# Fitting a nanobody to a GIY-YIG endonuclease

How does a binder grip a surface where acidic side chains sit beside hydrophobic ones? Charges need partners, nonpolar groups need cover, and one scaffold must supply both. That is the problem posed by this mostly helical site on a GIY-YIG endonuclease from Caudoviricetes. All structures and outcomes here are computed predictions, not laboratory measurements.

Target: MSLGPTQAHERIDELGLLDASRNPGTYALQVAAPDGVEAVQRQYLTAKGHPLDDGMAERLAACDTVLYVGRSGDVYDRIMDHVDGEVRRASLLEAFDPVDVRGVWPDDDNTDVAERRRAQALAGPATAVWSDGTVF

Starting nanobody: DVQLQASGGGSVQAGGSLRLSCVASQNLSRFNVVGWYRQVPGSQRERVALIVIDPIPYAGSVEGRFTISRDNAKNSIYLQMNNLKPEDSAVYYCRAGDGDTYWGQGTQVTVSS

Structure prediction before any mutation:
């Protein structure tokens, strides 16, 4: 169920972005979150050793889709870090497995501002977006 | 079952080069993923270089000093390490597979200042 390097590579290829993703930009991964606030909190606490903010946990639990948005100087390589399966994951991905590559934006800058704008643009009533410790 | 045998480690002065090799006991070409990882005792394992499916577009890693390659005809995976630094000292492990993952036994690299 967890996305691996082969599947992530193939998904980026399906998007037509293998070459373009070797540049700076932003990206979005879909992550698996359990149903219910209590399950979200339990899973996060188990992985991270401290609780998630209650409002964030409620948001993550309420949405059909949960995305992780990040940025890098080499987006392809950064996605491979996240989906490697044999090295330790970071941030939200320690708690919730990546399951799809939902987008790559090589025209976005590799900055906190661009990442935040991308996260805000993807967020919606049914879509929660994690970016740099904030949930939109 | 696939067995991977890593070799080519050793001691070298900073600025030097080493070439690591990893030989698979059977058909390496069946694996989409090959890679090299390193670990210092007491620390987390870290990815050094990875090839997924096609060795092109990925040819370099670690500040551009290391290059992974594979030769399916020889069932071998290589890591060319240039301009070595003391912080590169570690046990290096080769990997083949994704999901069903196979590991070499490790080869020690020691870089002295």
């Amino acid at each position: 169920m967890s996305l691996g390097p082969t599947q992530a590579h193939e998904r980026i290829d399906e998007l037509g972005l293998l070459d373009a993703s070797r540049n700076p930009g932003t990206y979005a991964l879909q992550v698996a979150a359990p149903d219910g606030v209590e399950a979200v909190q339990r899973q996060y606490l188990t992985a991270k050793g401290h609780p998630l903010d209650d409002g964030m946990a409620e948001r993550l639990a309420a949405c059909d889709t949960v995305l992780y948005v990040g940025r890098s100087g080499d987006v392809y390589d950064r996605i491979m870090d996240h989906v490697d399966g044999e090295v330790r994951r970071a941030s939200l991905l320690e708690a919730f497995d990546p399951v799809d590559v939902r987008g790559v934006w090589p025209d976005d800058d590799n900055t906190d501002v661009a990442e935040r704008r991308r996260a805000q643009a993807l967020a919606g009533p049914a879509t929660a977006v994690w970016s740099d410790g904030t949930v939109f | 079952d696939v067995q991977l045998q890593a070799s080519g480690g050793g001691s070298v002065q900073a600025g030097g080069s080493l070439r690591l090799s990893c030989v698979a006991s059977q058909n390496l070409s069946r694996f989409n993923v090959v890679g090299w990882y390193r670990q210092v005792p007491g620390s987390q394992r870290e990815r050094v270089a990875l090839i997924v499916i096609d060795p092109i577009p990925y040819a370099g890693s670690v500040e551009g000093r290391f290059t992974i390659s594979r030769d399916n005809a020889k069932n071998s995976i290589y890591l060319q390490m240039n301009n070595l630094k003391p912080e590169d000292s570690a046990v290096y492990y080769c990997r083949a597979g994704d999901g069903d993952t196979y590991w070499g036994q490790g080869t020690q690299v020691t870089v002295s200042s």

Numbering is sequential along each chain. Replacements are always in the nanobody, and the residues they contact belong to the target.

## Leu50 to Ile, Thr101 to His

Leu50 in CDR2 grazes Pro5 and Met80, while Thr101 in CDR3 packs against and hydrogen-bonds to Glu86. Can isoleucine and histidine fill these roles?

Result: The modelled interface deteriorates sharply. No reliable pose emerges, so the cause is unclear.

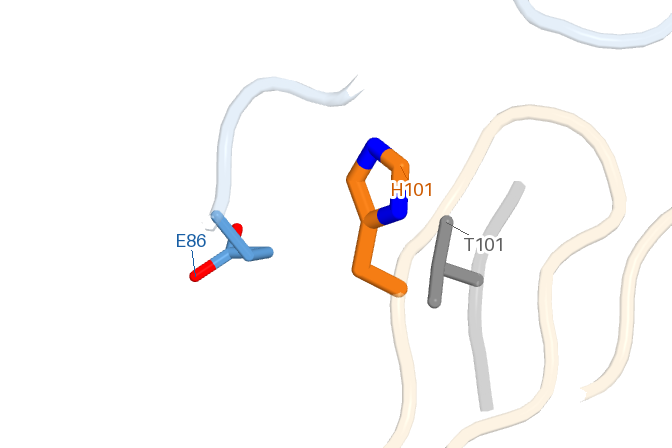
Thr101 to His beside Glu86, with the old side chain gray, the new one orange and target residues blue. These views use one predicted model apiece and draw its polar contacts as dashes; the discussion ignores those that don't recur across predictions.

## Asp98 to Glu, Thr101 to Ile

Asp98 in CDR3 packs against Pro5 and hydrogen-bonds to Thr6, including its backbone. What happens if this acid lengthens while Thr101, Glu86's partner, loses its hydroxyl?

Result: The pair outperforms the start in silico and is carried forward. Glu98 keeps the Thr6 hydrogen bonds, the binder's Asn32 adds another, and Ile101 packs against Glu86. The hydrogen bond from position 101 appears dispensable, though neither replacement can take sole credit.

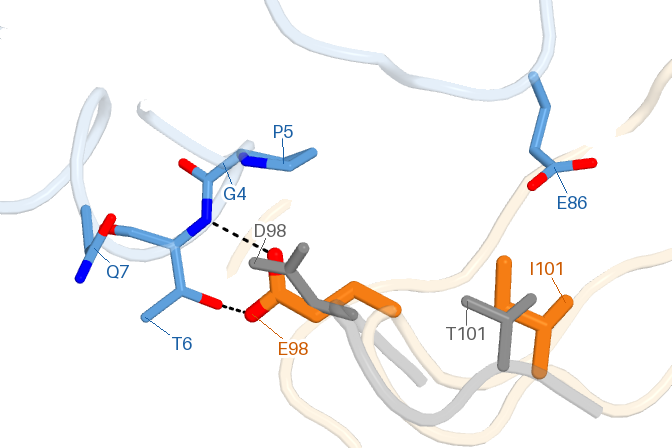
Asp98 to Glu and Thr101 to Ile, with Pro5, Thr6 and Glu86.

## Ser29 to Ala, Pro55 to Thr

Neither Ser29 in CDR1 nor Pro55 in CDR2 touches the target consistently. Can replacing them matter?

Result: The modelled interface improves, and both are kept. Ala29 makes no steady contact, but Thr55 packs against Arg22 and Tyr76, and the binder's Pro57 reaches Tyr76 and Asp77. Removing a proline may let CDR2 settle closer, although the binder's Asn32 and Arg47 lose some polar contacts.

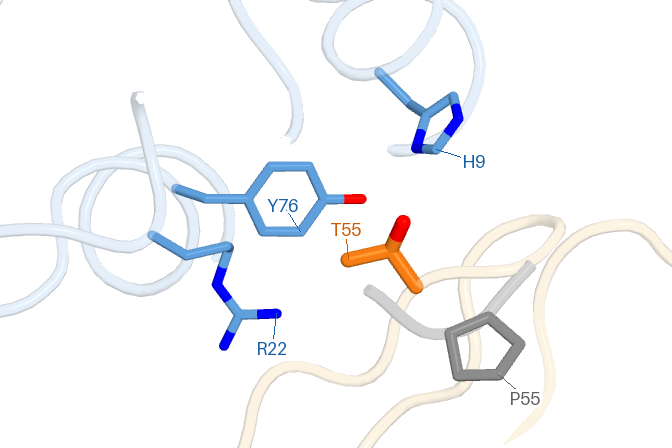
Pro55 to Thr near His9, Arg22 and Tyr76.

## Val52 to Pro, Asp54 to Ser

In CDR2, Val52 rests on Pro5 and His9, and Asp54 brushes His9. How will proline and serine sit here?

Result: The calculation strongly disfavors them and yields no dependable pose. Proline may distort the loop, but serine's share is unknown.

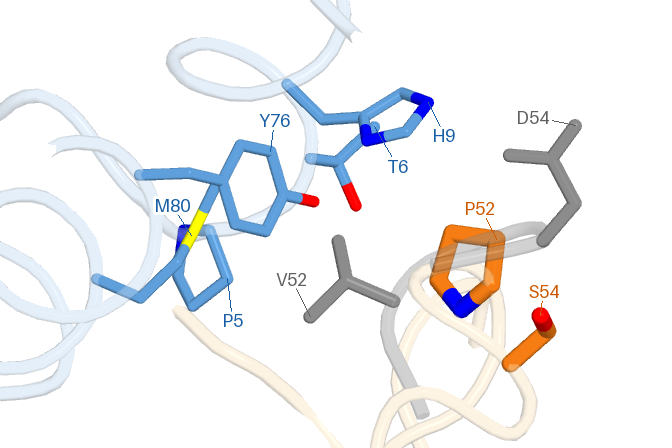
Val52 to Pro and Asp54 to Ser near Pro5, His9 and Met80.

## Val33 to Ile, Leu50 to Trp

Val33 in CDR1 lightly touches Pro5 and Thr6; Leu50 now grazes Asp84. What does extra bulk do?

Result: This design underperforms the best design so far in silico. Ile33 reaches Pro5, and Trp50 covers Pro5, Met80 and Asp84. Yet the binder's Asn32, Tyr37 and Val52 lose packing, suggesting that the larger groups displace their neighbors.

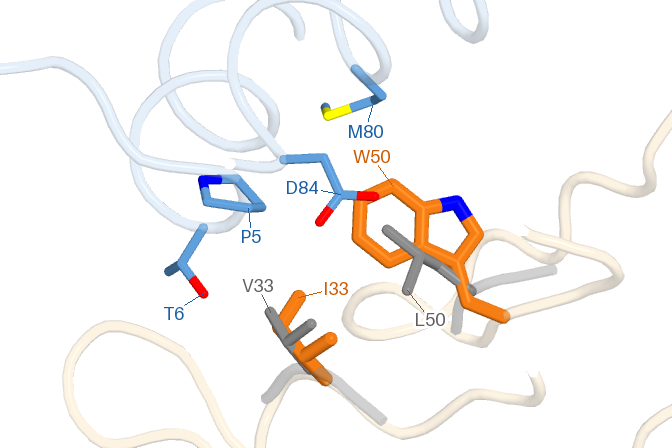
Val33 to Ile and Leu50 to Trp, with Pro5, Thr6, Met80 and Asp84.

## Ile53 to Asp, Arg95 to Asp

Ile53 in CDR2 packs against His9, and Arg95 in CDR3 forms a salt bridge with Asp84. How do two acids fare instead?

Result: The predicted effect is strongly negative, with no trustworthy pose. Asp95 would face a like charge, a plausible cause, and Asp53 removes a hydrophobic side chain.

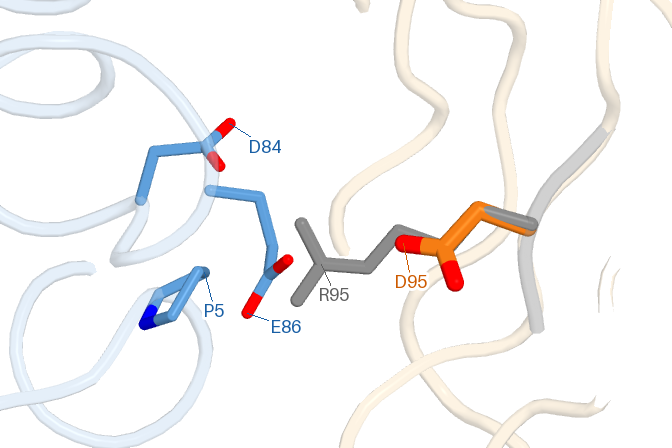
Arg95 to Asp near Asp84 and Glu86, with the variant laid onto the earlier pose.

## Pro57 to Leu, Tyr58 to Asp

In CDR2, Pro57 lies against Tyr76, Asp77 and Met80, and Tyr58's backbone hydrogen-bonds to Asp77. What follows when both rings go?

Result: The modelled interface is about level, so the best design so far stands. Leu57 covers the same residues as proline, while Asp58 has no steady partner. Position 57 seems to accept an aliphatic chain, though opposing effects could cancel.

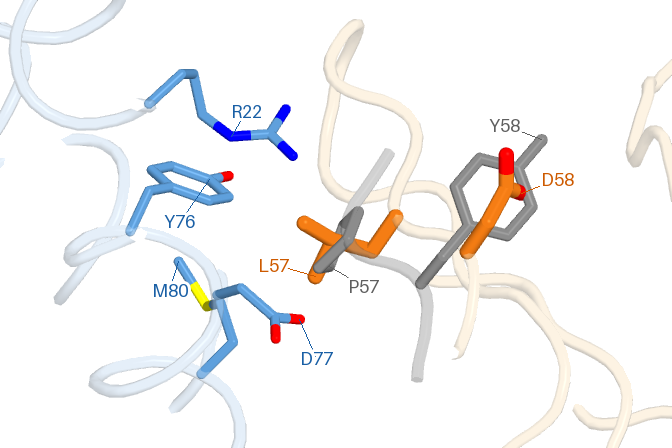
Pro57 to Leu and Tyr58 to Asp near Tyr76, Asp77 and Met80.

## Leu50 to Ile, Glu98 to Pro

Leu50 only skims Asp84, whereas Glu98 packs against Pro5 and Thr6 and hydrogen-bonds to the latter. Do isoleucine and proline suit these places?

Result: The design underperforms badly in silico. Ile50 still skims Asp84, but Pro98 hardly reaches Thr6. The lost hydrogen bonds are a likely cause, although Ile50 also appears in an earlier steep decline.

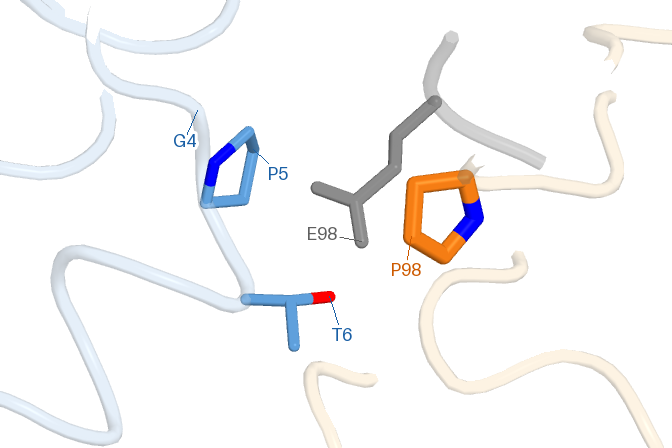
Glu98 to Pro beside Gly4, Pro5 and Thr6.

## Pro57 to Tyr, Arg95 to Met

Pro57 meets Tyr76, Asp77 and Met80, and Arg95 pairs with Asp84. Can an aromatic ring and an uncharged chain substitute?

Result: They are heavily disfavored by the calculation, which finds no convincing pose. Methionine cannot form the salt bridge, and tyrosine may crowd its patch.

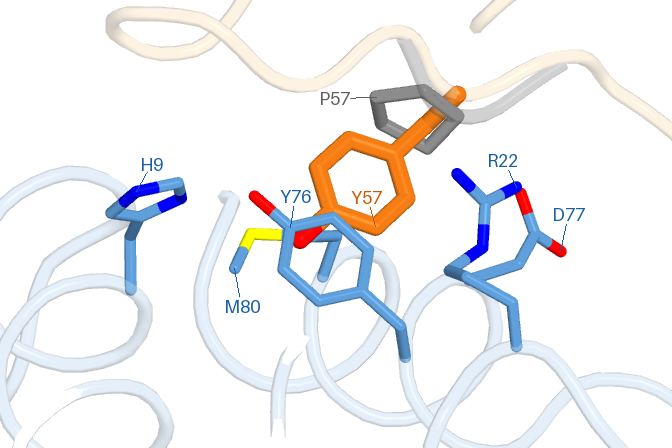
Pro57 to Tyr near Tyr76, Asp77 and Met80, with the variant laid onto the earlier pose.

## Asn32 to Asp, Ile56 to Leu

Asn32 in CDR1 packs against Thr6, and Ile56 in CDR2 hydrogen-bonds to Arg22 through its backbone. How much do such conservative replacements matter?

Result: The modelled interface deteriorates markedly. Asp32 scarcely touches Thr6, and Leu56 trades the Arg22 bond for packing against His9 and Leu18. The binder's Thr55 and Pro57 both leave Tyr76, suggesting that CDR2 shifts.

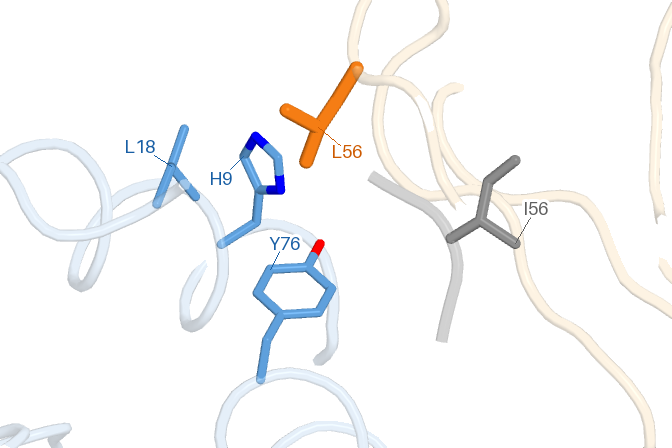
Ile56 to Leu near His9, Leu18 and Tyr76, with the old binder laid onto the new pose.

## Ile53 to Val, Asp54 to Ala

Ile53 leans on His9, which Asp54 only brushes. What does trimming both do?

Result: The predicted effect is negative. Val53 still packs against His9, while Ala54 makes no lasting contact. Thinner coverage of the histidine may contribute, but the contacts explain little.

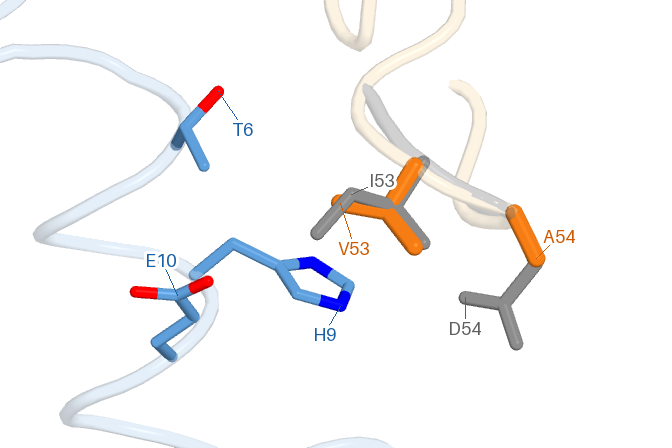
Ile53 to Val and Asp54 to Ala near Thr6, His9 and Glu10.

## Val33 to Leu, Asp54 to Pro

Val33 grazes Pro5 and Thr6, and Asp54 grazes His9. How do leucine and proline behave at these margins?

Result: The calculation strongly disfavors the pair, leaving no credible pose. Crowding at 33 or backbone strain at 54 could be responsible.

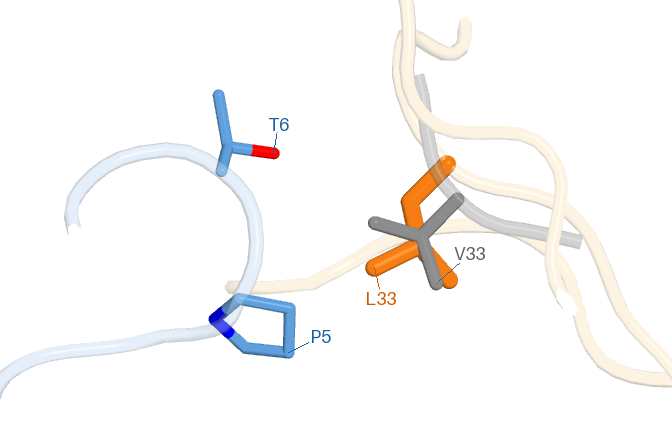
Val33 to Leu beside Pro5 and Thr6.

## Leu50 to Thr, Thr55 to Tyr

Leu50 skims Asp84, and Thr55 packs against Arg22 and Tyr76. What if the first shrinks and the second grows?

Result: The design underperforms in silico. Thr50 loses steady contact, while Tyr55 adds His9 packing and a hydrogen bond to Leu18's backbone. The binder's Ile56 and Tyr58 lose their backbone hydrogen bonds, so the ring may push the loop aside.

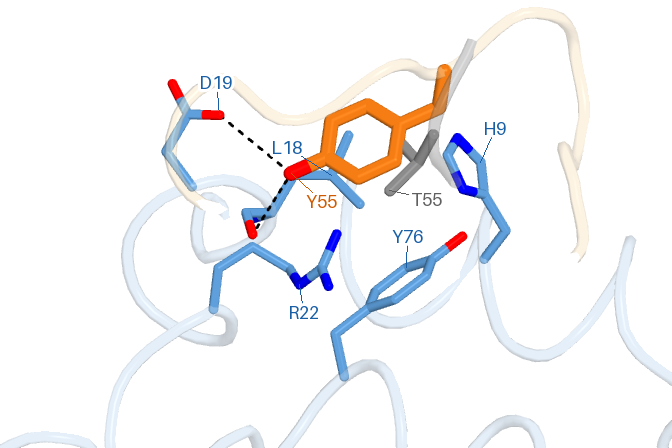
Thr55 to Tyr among His9, Leu18, Arg22 and Tyr76.

## Val52 to Leu, Arg95 to Glu

Val52 packs against Pro5 and His9, and Arg95 bridges to Asp84. What do a longer chain and a reversed charge bring?

Result: The modelled interface deteriorates. The nanobody adopts a different pose, with both new residues against Arg117 and Glu95 forming a salt bridge to it. An acid at 95 probably suits the original acidic site poorly.

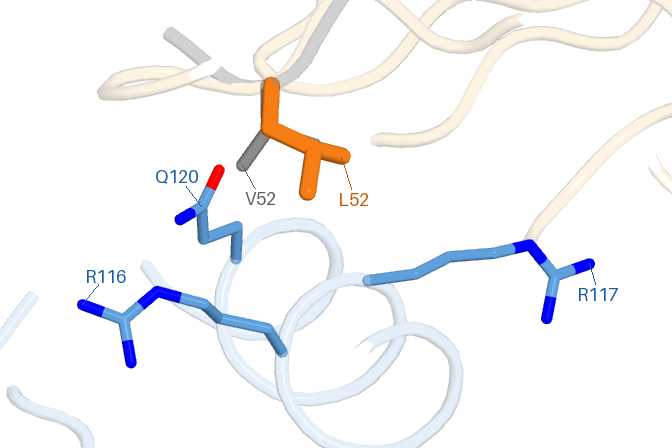
Val52 to Leu near Arg116, Arg117 and Gln120, with the old binder laid onto the new pose.

## Thr55 to Tyr, Pro57 to Arg

Thr55 touches Arg22 and Tyr76, while Pro57 touches Tyr76, Asp77 and Met80. How does this stretch take a ring and a positive charge?

Result: The predicted effect is large and negative. Tyr55 hydrogen-bonds to Asp19, and Arg57 forms a salt bridge with Asp77 but leaves Tyr76. The binder's Tyr58 loses its Asp77 bond and Arg45 its Glu86 salt bridge, so the new contacts may come at the expense of overall fit.

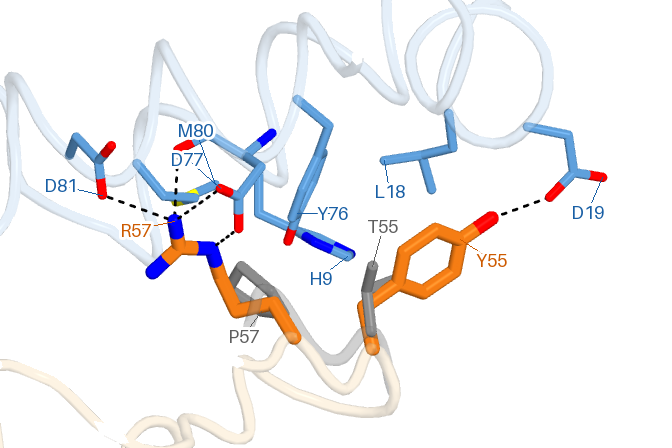
Thr55 to Tyr and Pro57 to Arg, with Asp19, Tyr76, Asp77 and Met80.

## Asp54 to Asn, Pro57 to Ile

Asp54 brushes His9, and Pro57 sits on Tyr76, Asp77 and Met80. What comes of a neutral amide and a branched hydrocarbon?

Result: The calculation favors this pair, which becomes the best design so far. Both keep their predecessors' contacts. The binder's Asn32 regains its Thr6 hydrogen bond and Arg47 its Asp84 salt bridge, though Arg45's bridge to Glu86 goes. Isoleucine may fit more snugly, or removing a charge may help near an acidic surface.

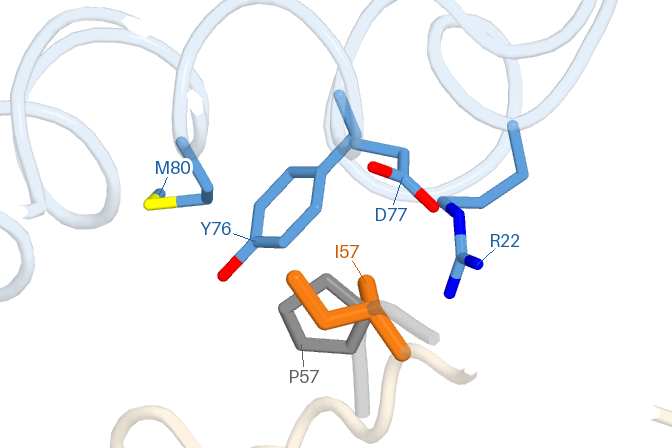
Pro57 to Ile among Arg22, Tyr76, Asp77 and Met80.

## Arg95 to Tyr, Glu98 to Leu

Arg95 pairs with Asp84, and Glu98 holds Pro5 and Thr6. Can uncharged side chains do this work?

Result: The modelled interface deteriorates severely. Tyr95 only grazes Glu86, and Leu98 has no stable contact. The binder's Asn32, Arg47 and Ile101 also lose interactions, suggesting that the charged residues help position their neighbors.

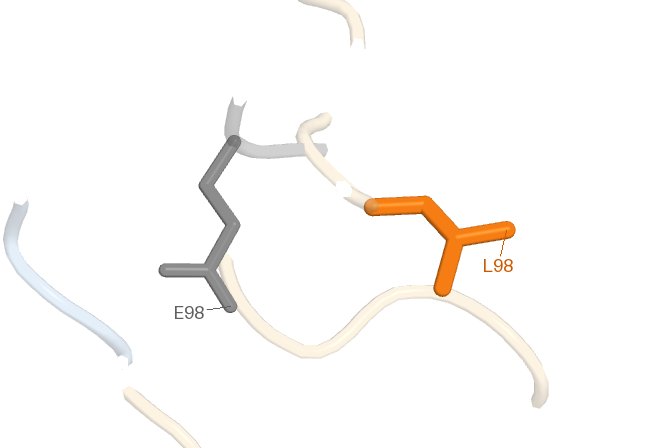
Glu98 to Leu, with the old binder laid onto the new pose and no target residue close enough to draw.

## What this target asks of a binder

The best design overall carries Ala29, Asn54, Thr55, Ile57, Glu98 and Ile101. It far outperforms the start in silico, with a confidently predicted interface.

Final nanobody: DVQLQASGGGSVQAGGSLRLSCVASQNLARFNVVGWYRQVPGSQRERVALIVINTIIYAGSVEGRFTISRDNAKNSIYLQMNNLKPEDSAVYYCRAGEGDIYWGQGTQVTVSS

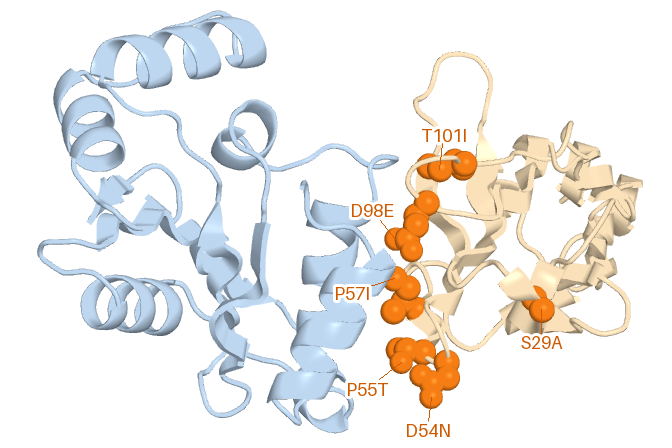
The final complex, with the target pale blue, the binder pale orange and side chains that differ from the start as orange spheres.

The predictions favor positive charge facing the target's acids: framework Arg47 against Asp77, Asp81 and Asp84, and Arg95 against Asp84, which Tyr37 also hydrogen-bonds. They favor hydrogen-bonding partners for Thr6, supplied by Glu98 and Asn32.

Elsewhere they favor moderately sized packing groups. The binder's Val52 covers Pro5, His9 and Met80, Ile53 meets His9, Thr55 meets Tyr76, and Ile57 spans Tyr76, Asp77 and Met80. Ile56's backbone holds Arg22, while Ile101 and Trp103 pack against Glu86.

The calculation disfavors designs that replace Arg95, Leu50 or Val52, put nonpolar residues at 98, enlarge Val33, or place tyrosine at 55 or 57. Because replacements come in pairs, each warning is provisional, but together they suggest that extra contacts are worth little when they disturb existing ones.